# Tuning a minibinder against an HPt domain, one side chain at a time

A histidine gives the HPt domain its name, for domains of this family use one to relay phosphoryl groups in signalling. Our target is an HPt domain-containing protein from Desulfuromonadales, and its designed partner is a helical minibinder of 80 residues. All structures and binding changes here are computed predictions, unconfirmed by measurement.

Target sequence: MHTDPATDIILQTPEIVNHPHIDSQDTLKNLGNNIELYREILDLFNSSIQLAQQDLVTAIGIGALPDVLQHAHKIKGMSFNVGAKRYAELARQIEYAASKGNLAACEQWLRSLSTELPQLQDVIAAINWHELH

Starting binder: SDALQRLLRRLLILLFRFYANASGDGGDDGEDEIEEIEEAFDEILREYEELAEKGAVPVDLVRAFQRTAEDFRDFLAALQ

Predicted structure:
């Protein structure tokens, strides 16, 4: 049983648990079903997301909370635009924790964020582009 | 509409270019790239306003465009 509000929401947040790693169908609908555009933004995401996560790791490591807010907000936006709703929600939790001055919660959520990224990239690499409609 | 979809494509690609320039690269080229990105963003907004004046745009695409444009403004403001 969780005894800390931040701990209570880390692994049991409905928005994280109920989201797939990537929601390609919803994202395609929002892009007017343009599969070619979706592939383009996924490639851009993959090429930039590791550095973006490293910037966040560094900001949390030195306790620079305004920078944590900025980097988490960016990762949230990048992730939402490609349909990576689980990764986006993890970034949102870091953004919220930073806005409350709670570096310890940022560190806890960062572990979950770091675990999600390789799983997300595996799922992206496994997308069957021929079956998307 | 095809026009709004093409405009959304331009905005999303521009946004990811901006993300790449903001990810730890504060060099001389980065500042020039950000200025070009800001000008391109303003141009996309002007084209969007022209489409909106014509009316009858799909609500899902309007919401996607507005959300993306708001994120862009937030990132630009953070550079100030």
């Amino acid at each position: 049983m969780h005894t800390d509000p931040a701990t209570d929401i880390i692994l049991q947040t409905p928005e994280i648990v109920n989201h797939p790693h990537i929601d390609s169908q919803d994202t395609l609908k929002n892009l007017g079903n343009n599969i070619e555009l979706y592939r383009e933004i996924l490639d851009l995401f993959n090429s930039s997301i590791q550095l973006a996560q490293q910037d966040l790791v560094t900001a949390i490591g030195i306790g620079a909370l305004p920078d944590v807010l900025q980097h988490a907000h960016k990762i949230k936006g990048m992730s939402f635009n490609v349909g990576a709703k689980r990764y986006a929600e993890l970034a949102r939790q870091i953004e919220y924790a930073a806005s409350k001055g709670n570096l310890a919660a940022c560190e806890q959520w960062l572990r979950s964020l770091s675990t999600e990224l390789p799983q997300l990239q595996d799922v992206i690499a496994a997308i069957n582009w021929h079956e998307l409609h | 509409s095809d026009a709004l979809q093409r405009l959304l494509r331009r905005l999303l690609i521009l946004l990811f270019r901006f993300y790449a320039n903001a990810s730890g690269d504060g060099g001389d080229d980065g500042e020039d790239e950000i200025e070009e990105i800001e000008e391109a963003f303003d141009e996309i907004l002007r084209e969007y306003e022209e489409l909106a004046e014509k009316g009858a745009v799909p609500v899902d695409l309007v919401r996607a465009f507005q959300r993306t444009a708001e994120d862009f403004r937030d990132f630009l403001a953070a550079l100030q």

The binder meets a mostly helical surface of the target with its first and third helices. Each trial makes substitutions in the parent, meaning the best design so far, and compares the variant with it.

## Trial 1: L15A

Between the parent and the L15A variant, neither is predicted to be the better binder. Leu15, in the binder's first helix, only grazes target Asn81, and alanine makes no lasting contact. Elsewhere, binder Leu61 gains packing on target Leu31, while binder Ser23 loses its hydrogen bond to target Lys74. The leucine seems to contribute little, and the parent stays.

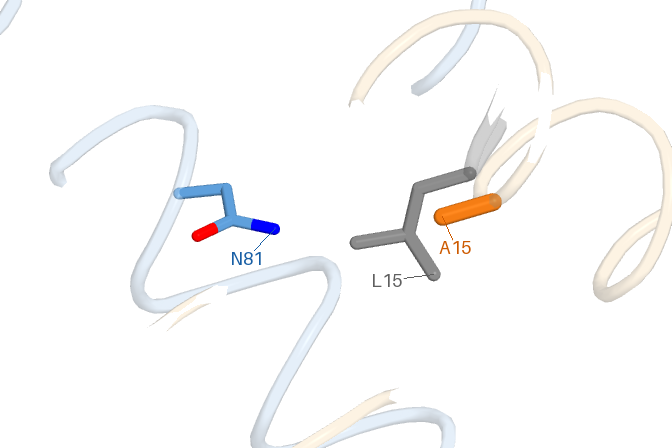
L15A beside target Asn81, with the old side chain in gray, the new one in orange and the target in blue. These views use one predicted model apiece and draw its polar contacts as dashes; the description keeps to bonds found in a majority of the models.

## Trial 2: F16S

With F16S introduced, predicted affinity falls steeply. Binder Phe16, also in helix 1, packs into a largely hydrophobic patch formed by target Ile41, Leu44, Phe45, Met78, Asn81 and Val82. The serine variant has no reliable modelled pose, so its contacts cannot be read. A small polar side chain probably leaves the patch unfilled. Phe16 is retained.

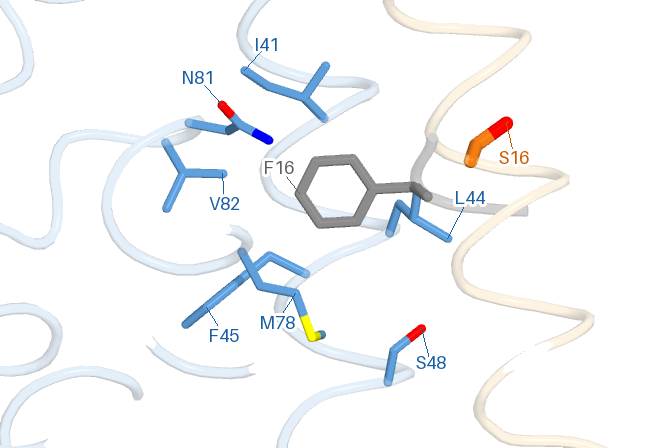
F16S with target Ile41, Leu44, Phe45, Met78 and their neighbours.

## Trial 3: F16R

The modelled grip of the F16R variant loosens drastically, again with no dependable pose. Arginine has the length that serine lacks, but it would bring a charge among the nonpolar target residues that surround Phe16. Stripping water from that charge is a likely cost, and the parent is kept.

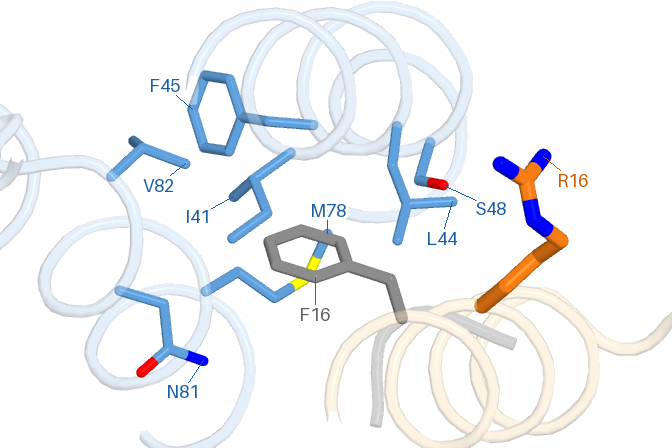
F16R near target Ile41, Phe45, Met78 and Val82.

## Trial 4: T68V

If T68V is engineered into the binder, the target is expected to find it a tighter partner. Threonine and valine at this helix 3 position both just brush target Asn81, and the only added contact is binder Arg9 packing on target Glu40. The contacts do not really explain the gain, though trading a hydroxyl for a methyl may suit a partly buried spot. This variant becomes the parent.

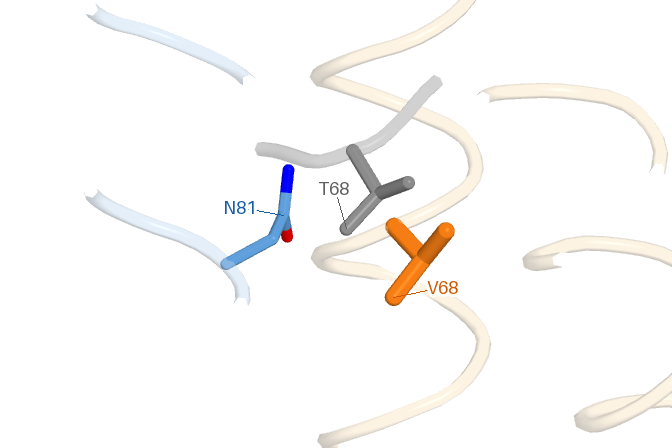
T68V next to target Asn81.

## Trial 5: Q5A

Under Q5A, interaction with the target is predicted to be disfavoured. In the current parent, binder Gln5 reaches from early in helix 1 to Asn34 in a target loop, packing against it and forming a hydrogen bond. Alanine has neither the reach nor the amide and holds no stable contact, which plausibly accounts for the loss. Gln5 stays.

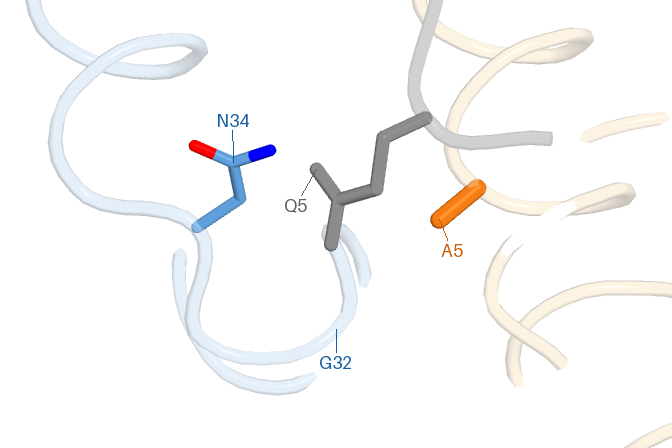
Q5A opposite target Gly32 and Asn34.

## Trial 6: D71M

Of the parent and the D71M variant, the better predicted binder is the parent, which is kept. Asp71, in binder helix 3, lightly touches target Asn81. Methionine extends to target Gly77 and Phe80 as well, but only skims them all. It may be giving up a well-solvated charge without gaining real packing in return.

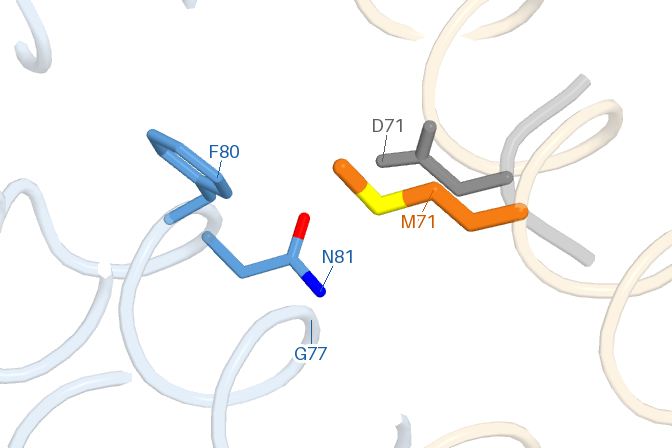
D71M alongside target Gly77, Phe80 and Asn81.

## Trial 7: Q5N

Computed affinity drops when Q5N is introduced. Asparagine keeps the amide of binder Gln5 but is one methylene shorter. The hydrogen bond and packing with target Asn34 disappear, leaving a faint touch on target Leu31. Together with Q5A, this suggests that the amide needs glutamine's reach in this pose. The parent is unchanged.

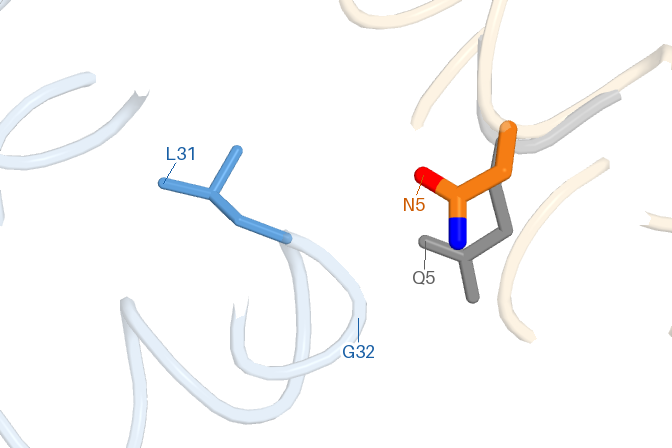
Q5N near target Leu31 and Gly32, with the old binder laid onto the new pose.

## Trial 8: R9Y

The R9Y variant's predicted hold on the target loosens sharply. Arg9, in binder helix 1, does two jobs: it packs on target Leu37 and Glu40, and it forms a salt bridge with that glutamate. Tyrosine yields no trustworthy pose. Its stiff, neutral ring presumably cannot replace a flexible chain with a positive tip, so Arg9 remains.

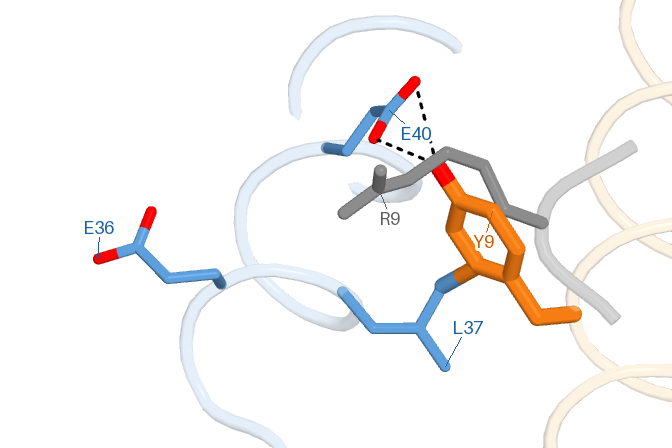
R9Y facing target Glu36, Leu37 and Glu40.

## Trial 9: F16R and S23Y

With F16R and S23Y together, the target is expected to find the binder a far looser partner. In the parent, Phe16 packs on target Leu44, Phe45 and Met78, while Ser23, in the loop after helix 1, hydrogen bonds to target Lys74. The variant has no credible pose and is set aside. F16R alone was already very damaging, so we learn only that S23Y does not rescue it.

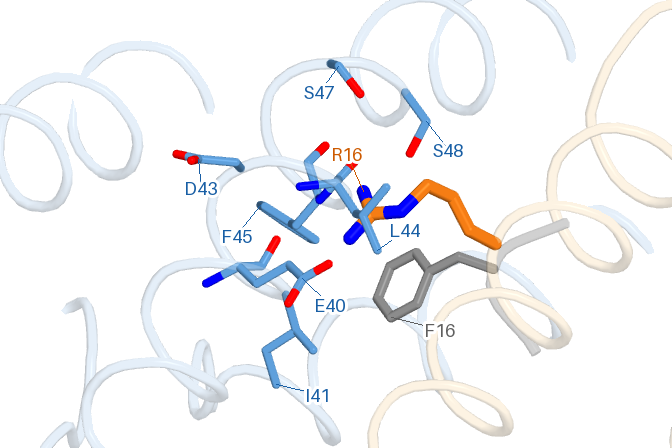
F16R near target Ile41, Leu44 and Phe45, with the variant laid onto the earlier design's pose.

## Trial 10: R9P

The predicted interaction is strongly disfavoured under R9P, and no convincing pose emerges. Like tyrosine, proline removes the charge that binder Arg9 offers target Glu40. It also lacks a backbone NH and tends to kink helices, so it may distort helix 1 as well. The parent stands.

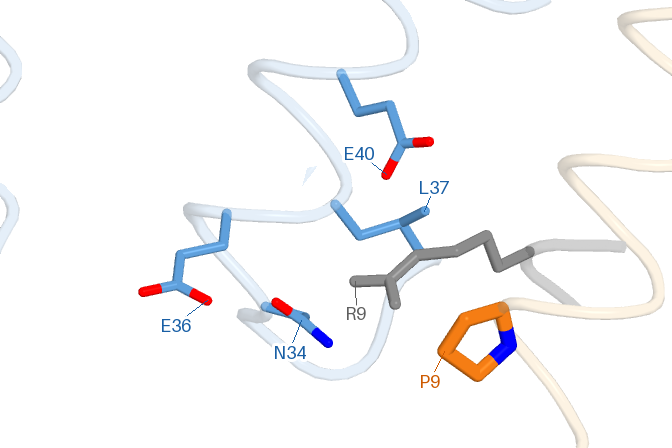
R9P with target Asn34, Glu36, Leu37 and Glu40.

## Trial 11: R67N

Neither the parent nor the R67N variant comes out ahead in predicted binding. Arg67, in binder helix 3, makes only glancing contact with target Asn30 and Phe80 in this parent, and asparagine keeps no persistent contact. Unlike Arg9, this arginine has no salt bridge to the target to lose, which may explain the tolerance. Arg67 is kept.

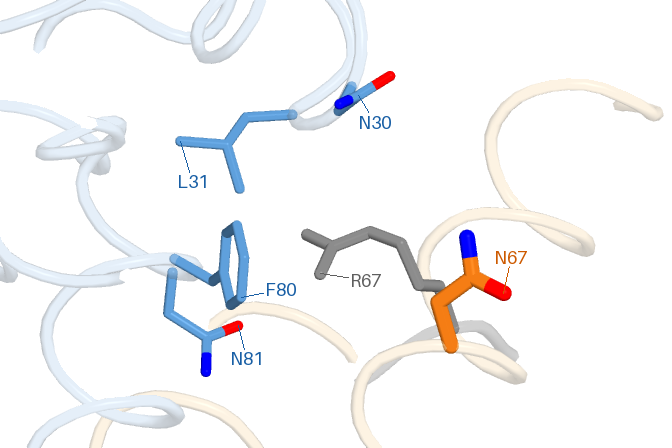
R67N near target Asn30, Leu31, Phe80 and Asn81.

## Trial 12: F16L

Introducing F16L makes predicted affinity plunge. The packing of binder Phe16 on target Leu44, Phe45 and Met78 gives way to a complex with no reliable pose, so the parent stays. Leucine is nonpolar, which suggests that hydrophobicity alone is not enough. Its shorter, branched side chain may not reach into the patch or match its shape.

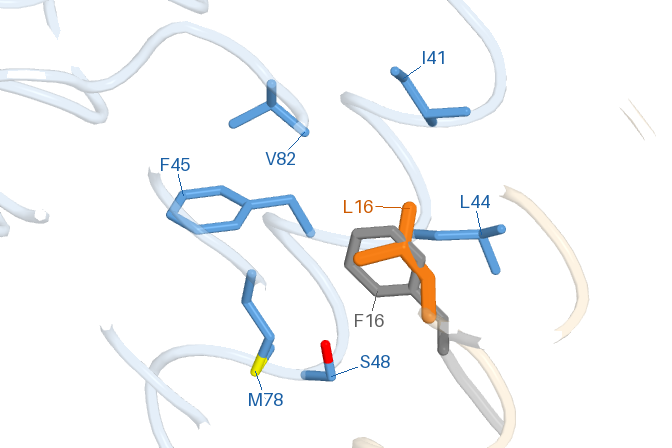
F16L among target Ile41, Leu44, Phe45 and Met78.

## Trial 13: G24P

The grip of the G24P variant tightens in the prediction. Gly24, in the binder loop after helix 1, has no consistent target contact in the parent, whereas proline packs on target His71. The ring supplies a small nonpolar surface and may also stiffen a glycine-rich loop, a setting that accommodates proline more easily than the middle of a helix. Pro24 is carried forward.

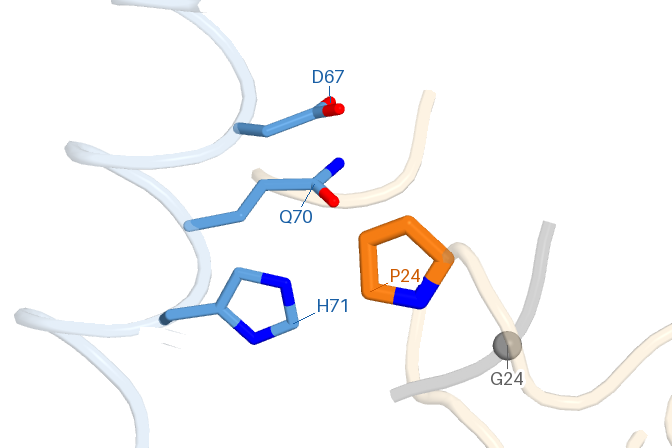
G24P beside target Asp67, Gln70 and His71.

## Trial 14: Q80D

Engineering in Q80D is predicted to give the target a looser partner. This is the binder's last residue, and neither glutamine nor aspartate stays in contact with the target, so the contacts offer no explanation. Extra negative charge at the end of helix 3 might destabilize it, but that is conjecture. Gln80 is retained.

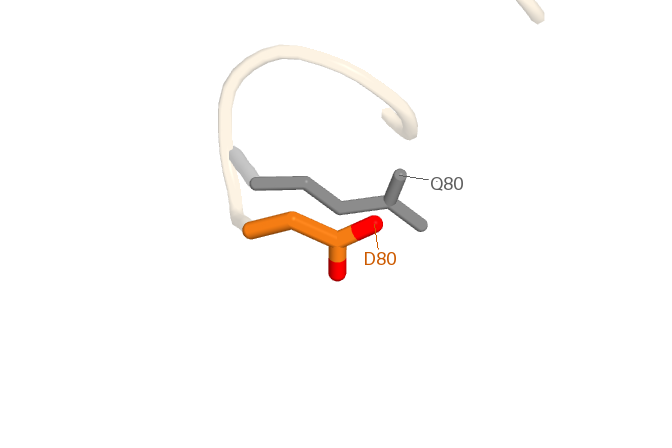
Q80D, with no target residue close enough to be drawn.

## Trial 15: A78L

Under A78L, the modelled interaction is favoured. Ala78, near the end of binder helix 3, makes a backbone hydrogen bond to target Gln70. Leucine instead packs on target Leu69, Gln70 and His73. It appears to cover surface that a methyl group cannot reach, while remaining a good helix former. This variant is the new parent.

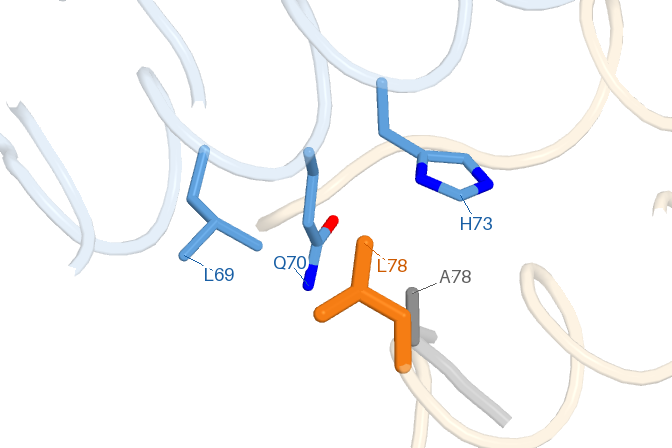
A78L against target Leu69, Gln70 and His73.

## Trial 16: L15A and F16M

Of the parent and the variant carrying L15A and F16M, the better predicted binder is the variant, and both substitutions are carried forward. Binder position 15 grazes target Asn81 before and after. Met16 keeps the phenylalanine's packing on target Phe45, Met78 and Asn81, and trades Leu44 for Ile41.

Contacts shift along helix 1. Binder Leu8 moves from target Leu37 to Asn30, binder Leu12 gains target Leu31, and binder Ile13 gains target Leu37. Binder Gln5 loses its hydrogen bond to target Asn34, and binder Arg9 its packing on target Glu40.

Long, unbranched methionine may fit the patch in a way leucine cannot. However, F16M is not tested alone, and L15A was neutral only in an earlier parent, so the credit belongs to the pair.

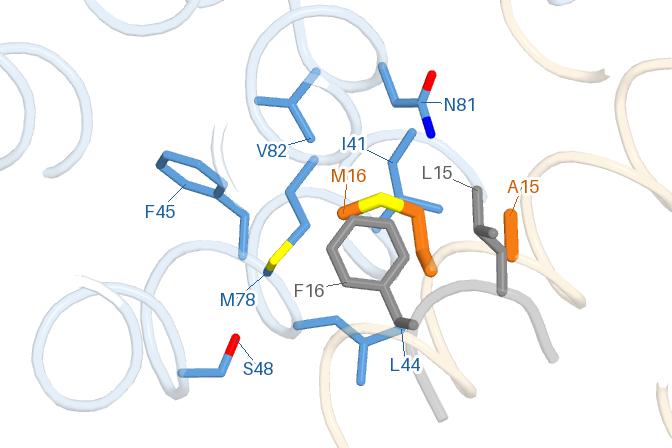
F16M and L15A with target Ile41, Phe45, Met78, Asn81 and their neighbours.

## Trial 17: L12M and A15N

With L12M and A15N introduced, computed affinity falls. Binder Met12 packs on target Leu31 and Asn81 just as leucine does, and binder Asn15 turns a light touch on Asn81 into a hydrogen bond. Binder Met16 also gains target Leu44. In helix 3, however, binder Leu61 loses its packing on target Asn30, and binder Val68 its packing on target Asn81.

The new hydrogen bond may not repay that lost packing or asparagine's weak helix preference, though neither substitution can be blamed alone. The parent is kept.

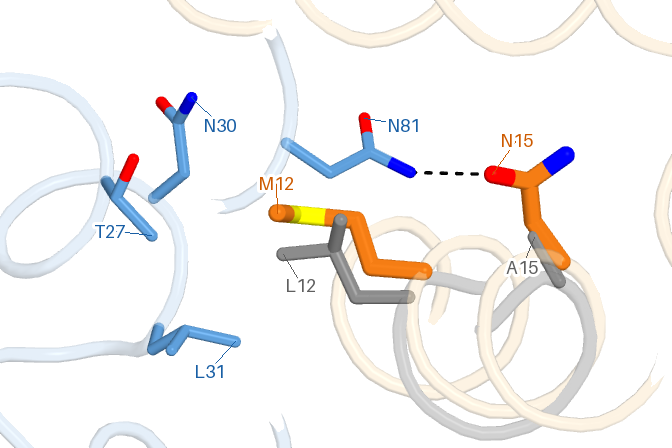
L12M and A15N near target Thr27, Asn30, Leu31 and Asn81.

## The resulting design

The best design overall comes from trial 16 and carries L15A, F16M, G24P, T68V and A78L. It is predicted to bind far better than the starting binder, with a confidently modelled interface.

Final binder: SDALQRLLRRLLILAMRFYANASPDGGDDGEDEIEEIEEAFDEILREYEELAEKGAVPVDLVRAFQRVAEDFRDFLALLQ

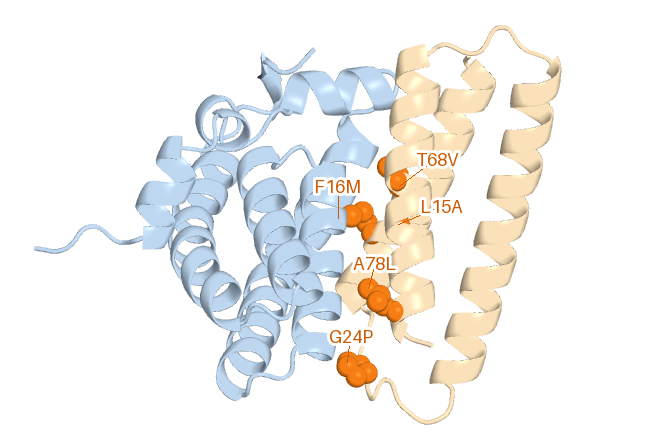
The final complex, with the target in pale blue, the binder in pale orange and the side chains that differ from the start as orange spheres.

## What this target wants

The predictions favour a long nonpolar side chain at binder position 16, facing target Ile41, Phe45 and Met78. Phenylalanine serves, as does methionine alongside Ala15, while serine, arginine and leucine do not. Around this anchor, binder Leu12 packs on target Leu31 and Asn81, and binder Tyr19 on target Lys74, Gly77 and Met78.

Arginine is preferred over tyrosine or proline at binder position 9. In the final model it packs on target Leu31 and Leu37 and hydrogen bonds to the Leu31 backbone, while binder Arg17 supplies the salt bridge to target Glu40. Glutamine is preferred over shorter residues at position 5, although its hydrogen bond does not persist.

On helix 3, the predictions favour valine at 68, by target Asn81, and leucine at 78, which joins binder Asp74 and Phe75 around target His73. Binder Asp71 is worth keeping and ends up in a salt bridge with target Lys76. Proline suits loop position 24, and position 67 tolerates asparagine.

Beyond poor fits at 9 and 16, the predictions argue against methionine at 71, aspartate at 80, and Met12 combined with Asn15. Snug nonpolar packing generally fares better here than added glancing contacts or a hydrogen bond gained at the expense of packing.